Interviewer: What is the starting design, and how does it sit?

Designer: It is a 63-residue minibinder against a KaiC-like domain-containing protein from a Euryarchaeota archaeon. Every structure and outcome here is a computed prediction about the interface, not a measurement.

Interviewer: The target sequence is: MDIDPRIGDVLKSLSINSSVQVRHGANNAFDIIGSVVRPLLLEFGLPGIYISASRAAIEVIDALMEEGIDPSPMHFIDLVSTSTIGGTDVSHTNISFIDSPVMLEAIMLRTMYFQRARPNEQMFVILDSVHALSIYNEPRLLAEYIHTFVNTFRRRNTLSILFTIPDQVAPEVLANMDLYCTELIDRGDLIIG

The binder starts as: MRRPLSPEEERREEEQEELLEKLLREVDEMYESGEIDEEEAFRRKVKILRLYIRGELVDVFGN

Predicted starting complex, target first:
Amino acid sequence: MDIDPRIGDVLKSLSINSSVQVRHGANNAFDIIGSVVRPLLLEFGLPGIYISASRAAIEVIDALMEEGIDPSPMHFIDLVSTSTIGGTDVSHTNISFIDSPVMLEAIMLRTMYFQRARPNEQMFVILDSVHALSIYNEPRLLAEYIHTFVNTFRRRNTLSILFTIPDQVAPEVLANMDLYCTELIDRGDLIIG
Amino acid sequence: MRRPLSPEEERREEEQEELLEKLLREVDEMYESGEIDEEEAFRRKVKILRLYIRGELVDVFGN
Repeated sequence: MDIDPRIGDVLKSLSINSSVQVRHGANNAFDIIGSVVRPLLLEFGLPGIYISASRAAIEVIDALMEEGIDPSPMHFIDLVSTSTIGGTDVSHTNISFIDSPVMLEAIMLRTMYFQRARPNEQMFVILDSVHALSIYNEPRLLAEYIHTFVNTFRRRNTLSILFTIPDQVAPEVLANMDLYCTELIDRGDLIIG
Repeated sequence: MRRPLSPEEERREEEQEELLEKLLREVDEMYESGEIDEEEAFRRKVKILRLYIRGELVDVFGN
């Protein structure tokens, strides 16, 4: 991972209820993951939820541990392993697996119920990624989900971080992210609209 | 980027979130009492979430 300290600096400047679109390229996803997760865990000391739709949760965990970042304050929602591997015998107490035709509802339920255990604590939720969810969901439904996601966690003392590759989502989805997210990080820079 | 919500919009979002929590709690109580099993509880909660995401959540059954 190549950690970009500018991303951590931007995150430090945000309000506790911010919702942040983080744009990245096709080949630098793990640099972005590290650059976001490291300051949240090590500098801010926040617990969080990682929604792993672009890759298996174990890949994220292994990459963080290789960088010396302890992922134990995080809970992972894995959307990939049951659909692609089928026989994976990975058992982790901090990973929930979703293999369901009602994927968006299940993500929301798992995220909300995990957060219920910490109703007065600041935490973060990372959606990795909006473009991965766009493979399985009609653009209009995904746009409605993102609106609901951002608004729900704003009211729950939660920093929301949504990863996207702009060229891999429908314009309606990207427009909704621009409309409803409070912040945009593009190439490590905070973009104020 | 995101525009501020009006006080009326803020109140409506609060009311929708309160209704969501109420309905989810009712399903959880039915599961905990043994009235429904885990699979039925999940199905009911999914239906509630679908309506909430679409902005269509109301107490349509009145029970």

Which parts meet?

Designer: The binder's first helix faces the target's Arg116, Arg154, Arg155 and Arg156 with acidic side chains. Its second helix covers a largely nonpolar patch including target Val102, Met108 and Leu109. Its N-terminal loop hydrogen-bonds to the backbone of target Leu179 and Cys181. Each mutant is compared with the reference, the best design so far.

Interviewer: What does Phe42Tyr/Lys45Ala do?

Designer: It is far less likely to bind, by the model. Both original residues lie in the second helix against target Leu109, with Phe42 also reaching Val102. Adding a hydroxyl and shortening the lysine may spoil that nonpolar fit, but the mutant has no reliable placement to inspect.

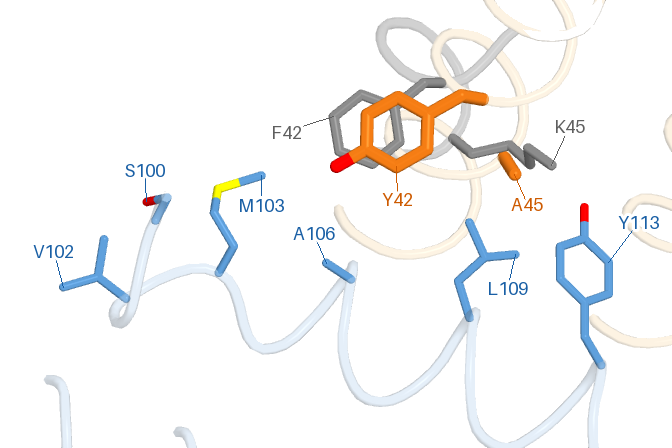
Phe42Tyr/Lys45Ala near target Val102 and Leu109, with old side chains gray, new ones orange and target residues blue. Only one of the repeated predictions is pictured each time, with dashes for its possible hydrogen bonds; the description keeps to bonds found in a majority of the models.

Interviewer: And Arg2Gln/Glu21Leu?

Designer: Predicted binding is much weaker, with no dependable pose. In the reference, Arg2 makes the loop's backbone bonds, and Glu21, in the first helix, forms salt bridges with target Arg116 and Arg156. Leucine cannot pair with those charges, a plausible cost, though either substitution could be responsible.

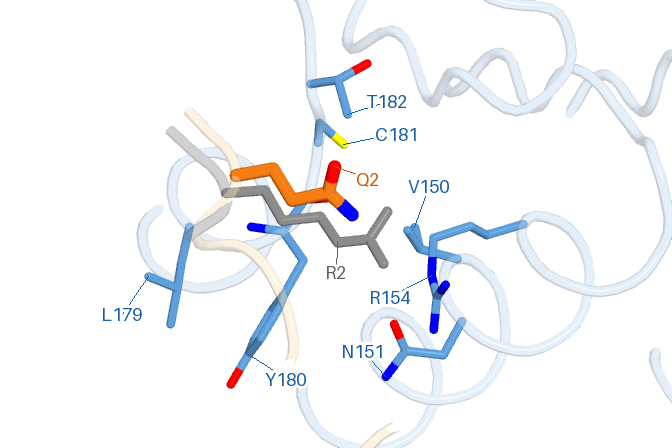
Arg2Gln beside target Arg154, Tyr180 and Thr182.

Interviewer: How about Glu18Arg/Lys45Leu?

Designer: That is a far poorer predicted binder. Position 18, in the first helix, has no consistent target contact before or after, and Leu45 touches target Leu109 as lysine does. Binder Glu10 loses its salt bridge to Arg154, but the contacts hardly explain so large a drop.

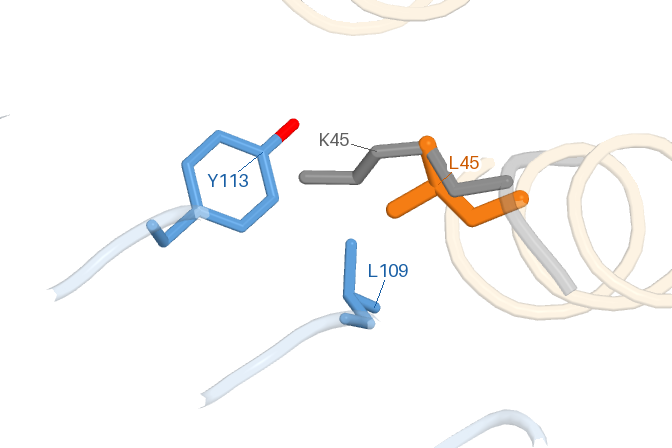
Lys45Leu with target Leu109 and Tyr113.

Interviewer: What happens with Glu14Leu/Arg50Met?

Designer: The model makes binding far less likely and cannot place the mutant with confidence. In the reference, Glu14 rests against target Arg155, and Arg50, in the second helix, pairs with Glu105. Both replacements put nonpolar side chains beside target charges, which may be the trouble.

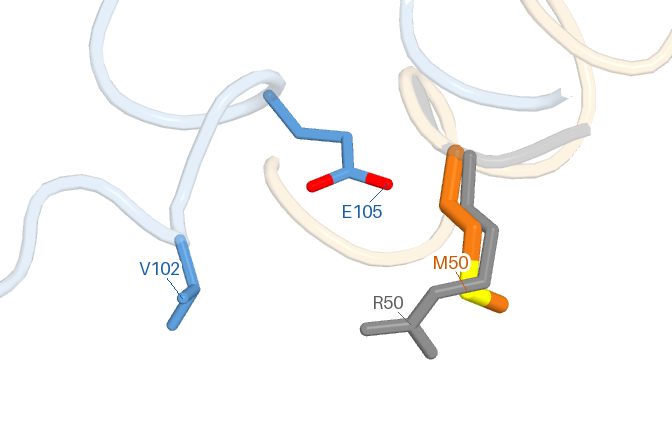
Arg50Met near target Val102 and Glu105.

Interviewer: And Arg2Met/Leu24Tyr?

Designer: It is predicted to bind much more weakly, and its position is uncertain. Leu24, in the first helix, only grazes target Leu109, Met112, Tyr113 and Arg116, so a ring might crowd that space. Methionine removes the like-charge pairing of Arg2 with target Arg154, but any benefit is hidden.

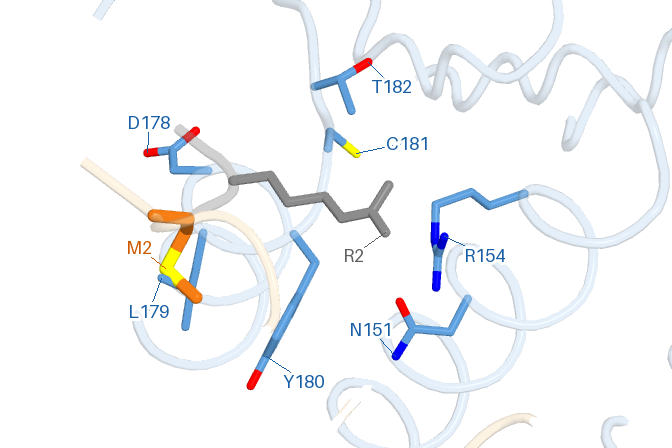
Arg2Met overlaid on the earlier design's pose, near target Arg154 and Tyr180.

Interviewer: What about Met1Ile/Leu24Met?

Designer: This is a much poorer predicted binder, without a trustworthy pose. The original Met1 lies against target Leu184, and Leu24 makes only light contact. Both substitutions keep nonpolar character, so shape may matter, but the cause is unclear.

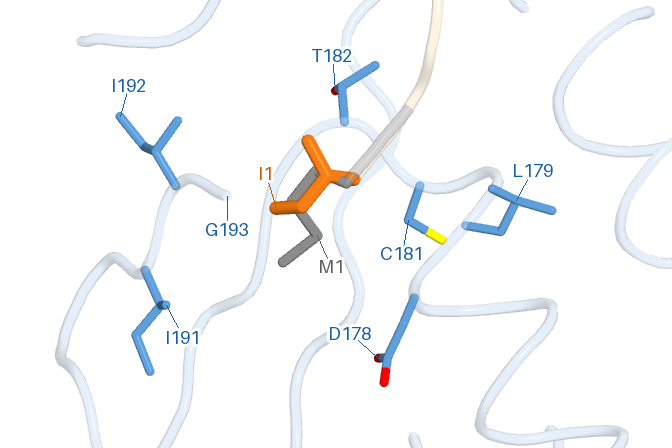
Met1Ile near target Leu179, Thr182 and Ile191.

Interviewer: What comes of Glu18Arg/Leu49Met?

Designer: It is far more likely to bind, by the model, and becomes the reference. In the second helix, Met49 keeps leucine's contacts with target Glu105 and Met108 and adds Leu109, while binder Ile53 gains Leu104. The longer, flexible side chain probably fills the patch better. Arg18 still has no lasting target contact, though its contribution cannot be separated.

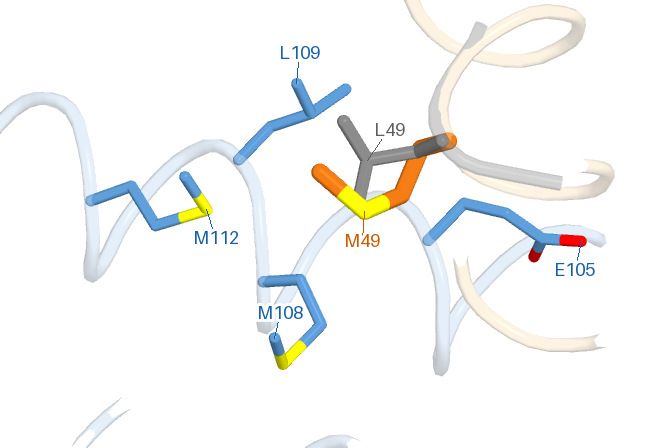
Leu49Met among target Glu105, Met108 and Leu109.

Interviewer: And Arg3Met/Val46Trp?

Designer: Predicted binding becomes much weaker. Met3 turns a glancing contact with target Leu179 into packing and a backbone hydrogen bond. In the second helix, however, Trp46 touches only Val102, whereas valine also meets Glu105. Tryptophan may be too bulky there.

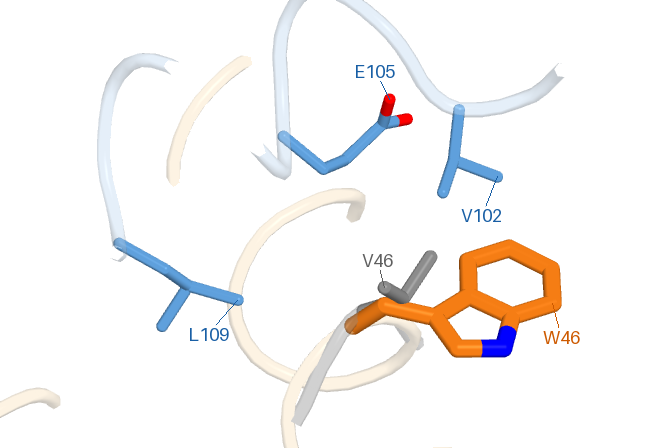
Val46Trp beside target Val102 and Glu105.

Interviewer: How does Met1Gln/Phe42Asp fare?

Designer: It is less likely to bind, by the model. Position 1 only skims the target either way, but Asp42 gives up phenylalanine's contact with target Val102, and a small charged group probably suits that nonpolar spot poorly. Binder Arg2 also loses its backbone bond to Leu179, and binder Asp28 lets go of Tyr113.

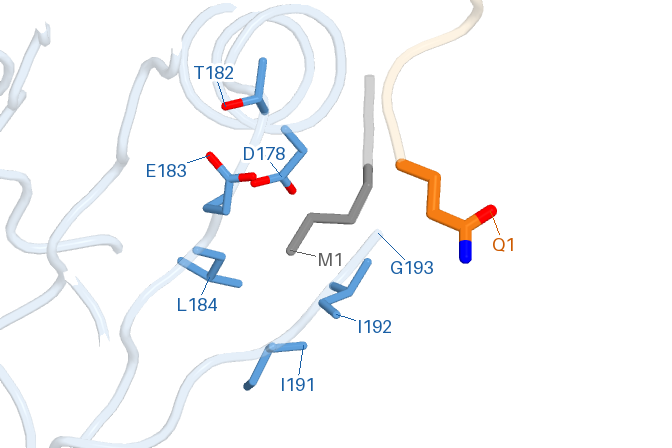
Met1Gln near target Asp178 and Gly193.

Interviewer: And Leu24Ile/Arg50Lys?

Designer: Predicted binding is about the same, so the reference stays. Position 24 shifts from target Leu109 to Met112, and Lys50 still touches Glu105 but without the salt bridge. Binder Glu21 trades its Arg116 bridge for contact with Met112, while binder Lys45 gains a hydrogen bond to Tyr113. Gains and losses may cancel.

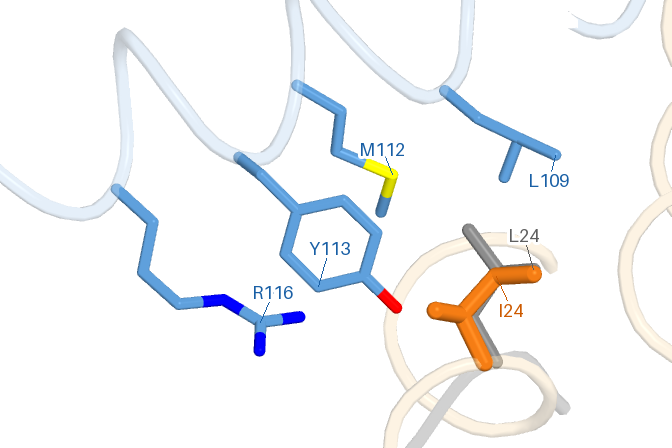
Leu24Ile among target Leu109, Met112 and Tyr113.

Interviewer: What about Glu13Gln/Leu20Val?

Designer: It is a comparable predicted binder. In the first helix, Gln13 still touches target Asn151 but loses glutamate's hydrogen bonds to His147 and Asn151 and its bridge to Arg155. The shorter Val20 scarcely reaches Met112, which binder Met49 now contacts. The bridge from binder Glu17 to Arg156 and the loop's bond to Leu179 also go, so the contacts do not readily explain the tie.

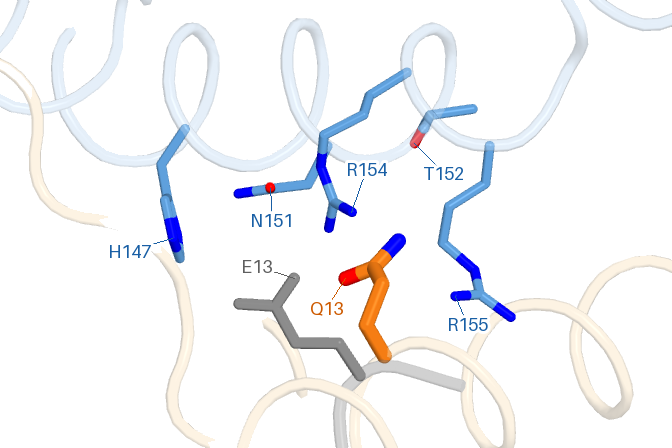
Glu13Gln near target His147, Asn151 and Arg155.

Interviewer: And Met49Leu/Ile53Leu?

Designer: The model finds it far less likely to bind. Leu53, in the second helix, keeps isoleucine's contacts and adds packing against target Thr148. Positions 49 and 24 both lose target Leu109, although binder Phe42 picks it up. That fits a preference for methionine at 49, but the new shape at 53 could also hurt.

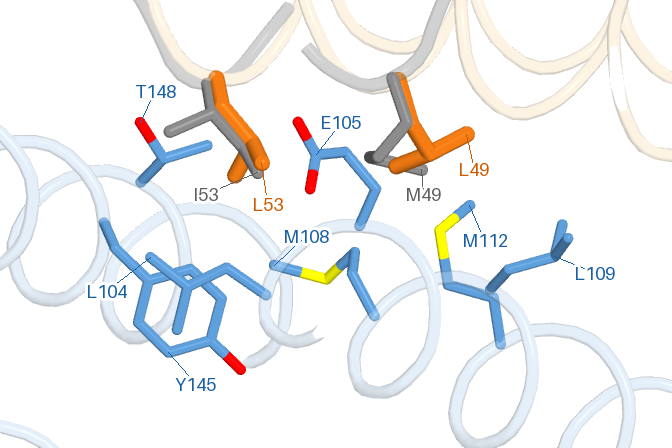
Met49Leu/Ile53Leu with target Leu104, Met108, Leu109 and Tyr145.

Interviewer: What does Arg2Tyr/Phe61Leu do?

Designer: It is predicted to bind more tightly and takes over as the reference. Tyr2 lies against target Tyr180, Cys181 and Thr182, and its backbone now bonds to Asp178 instead of Leu179 and Cys181. Repulsion from Arg154 disappears, but glutamine and methionine also remove that charge in mutants that fare badly, so the ring may matter. Binder Tyr52 gains a hydrogen bond to Arg155, while binder Asp28 loses Tyr113. Position 61, in the third helix, stays off the interface, though an indirect effect is possible.

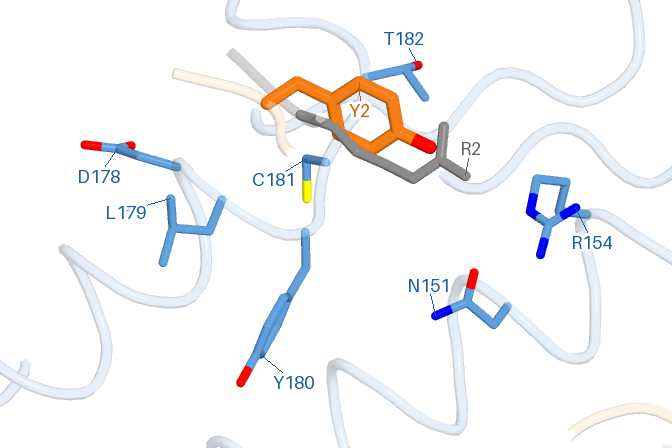
Arg2Tyr beside target Asp178, Tyr180, Cys181 and Thr182.

Interviewer: And Glu13Asp/Glu21Gln?

Designer: Predicted binding hardly moves. Asp13 preserves the salt bridge to target Arg155 and nestles against it. Gln21 gives up the bridges to Arg116 and Arg156, suggesting that this charge is dispensable here, unless Asp13 compensates.

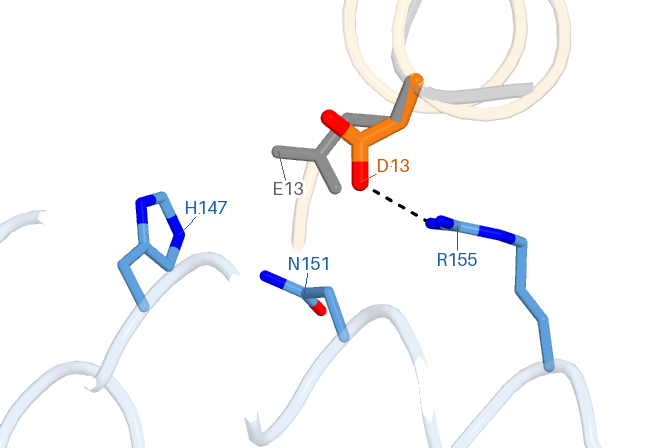
Glu13Asp near target Asn151 and Arg155.

Interviewer: How about Glu13Gln/Glu14Pro?

Designer: That is a poorer predicted binder. Both new residues touch target Arg155, but the salt bridge from position 13 is gone. Binder Tyr2 loses Asp178, Tyr180 and Cys181, although binder Asp28 regains Tyr113. Since Gln13 appears in an earlier tie, I suspect proline, which may distort the helix and displace the loop.

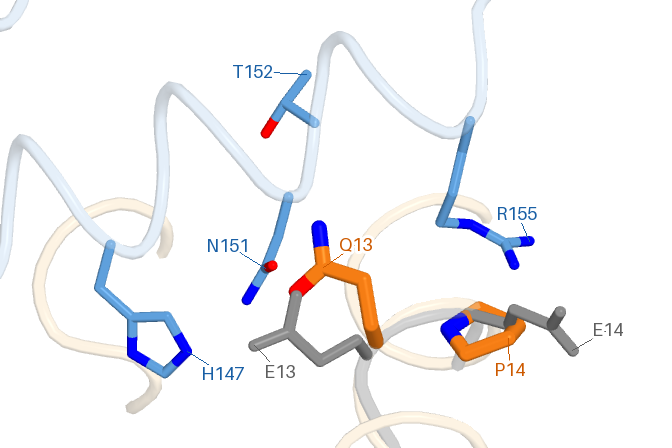
Glu13Gln/Glu14Pro beside target Asn151 and Arg155.

Interviewer: And Arg3His/Leu20Tyr?

Designer: By the model, it is about as likely to bind. His3 keeps the backbone bond to target Leu179 and adds packing there, while Tyr20 reaches Leu109 as well as Met112. Both positions seem tolerant, with extra contact bringing no clear benefit.

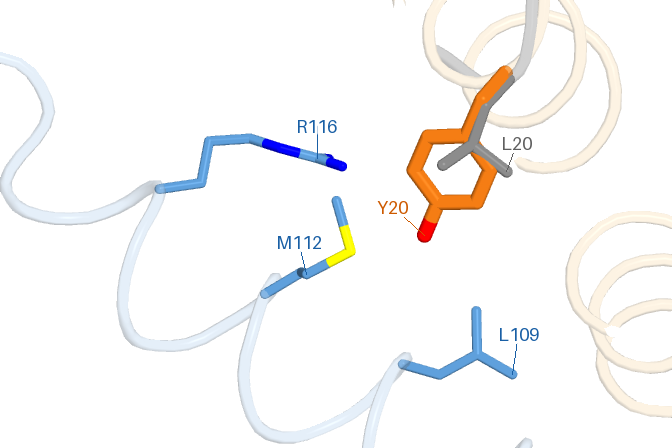
Leu20Tyr near target Leu109 and Met112.

Interviewer: What happens with Arg25Thr/Ile48Leu?

Designer: It is a better predicted binder and becomes the reference. In the first helix, Arg25 has no regular target contact, whereas Thr25 hydrogen-bonds to target Arg116. Binder Glu21 adds a backbone bond to that arginine, and binder Asp28 recovers Tyr113. Removing a positive charge probably eases the approach to Arg116. Position 48, in the second helix, makes no consistent target contact either way, but could help internally.

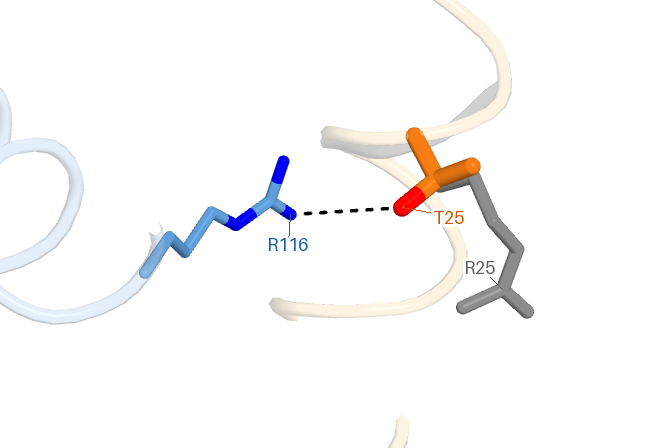
Arg25Thr with target Arg116.

Interviewer: Which design is best overall?

Designer: That last one, a far better predicted binder than the start, with a confidently modelled interface. It carries Arg2Tyr/Glu18Arg/Arg25Thr/Ile48Leu/Leu49Met/Phe61Leu, and its sequence is: MYRPLSPEEERREEEQERLLEKLLTEVDEMYESGEIDEEEAFRRKVKLMRLYIRGELVDVLGN

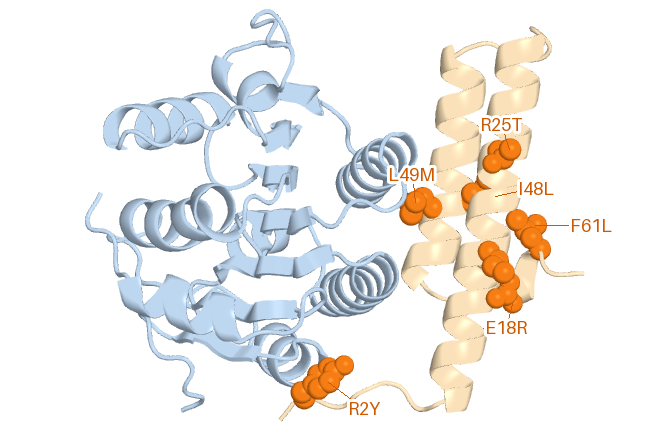
The final complex, with the target pale blue, the binder pale orange and side chains that differ from the start as orange spheres.

Interviewer: So what does this target want from a binder?

Designer: The predictions favor a well-fitted nonpolar second helix, with Phe42, Val46, Met49 and Ile53 covering the patch around target Val102, Leu104, Met108 and Leu109. Beside them, binder Lys45 meets Tyr113, Arg50 pairs with Glu105, and Tyr52 bonds to Thr152 and Arg155.

Along the first helix, they favor acids at 10, 13, 17, 21 and 28 facing the target's arginines, though 13 and 21 can each lose their charge in some combinations. Leucine or isoleucine suits 24, and a small polar residue suits 25. In the loop, they favor tyrosine at 2, with backbone bonds to target Asp178 and Leu179.

They lean against polar additions at 42, small or purely nonpolar replacements at 45, bulk at 46, proline at 14, and nonpolar residues facing the target's charges. Because the substitutions come in pairs, each single-position preference remains an inference.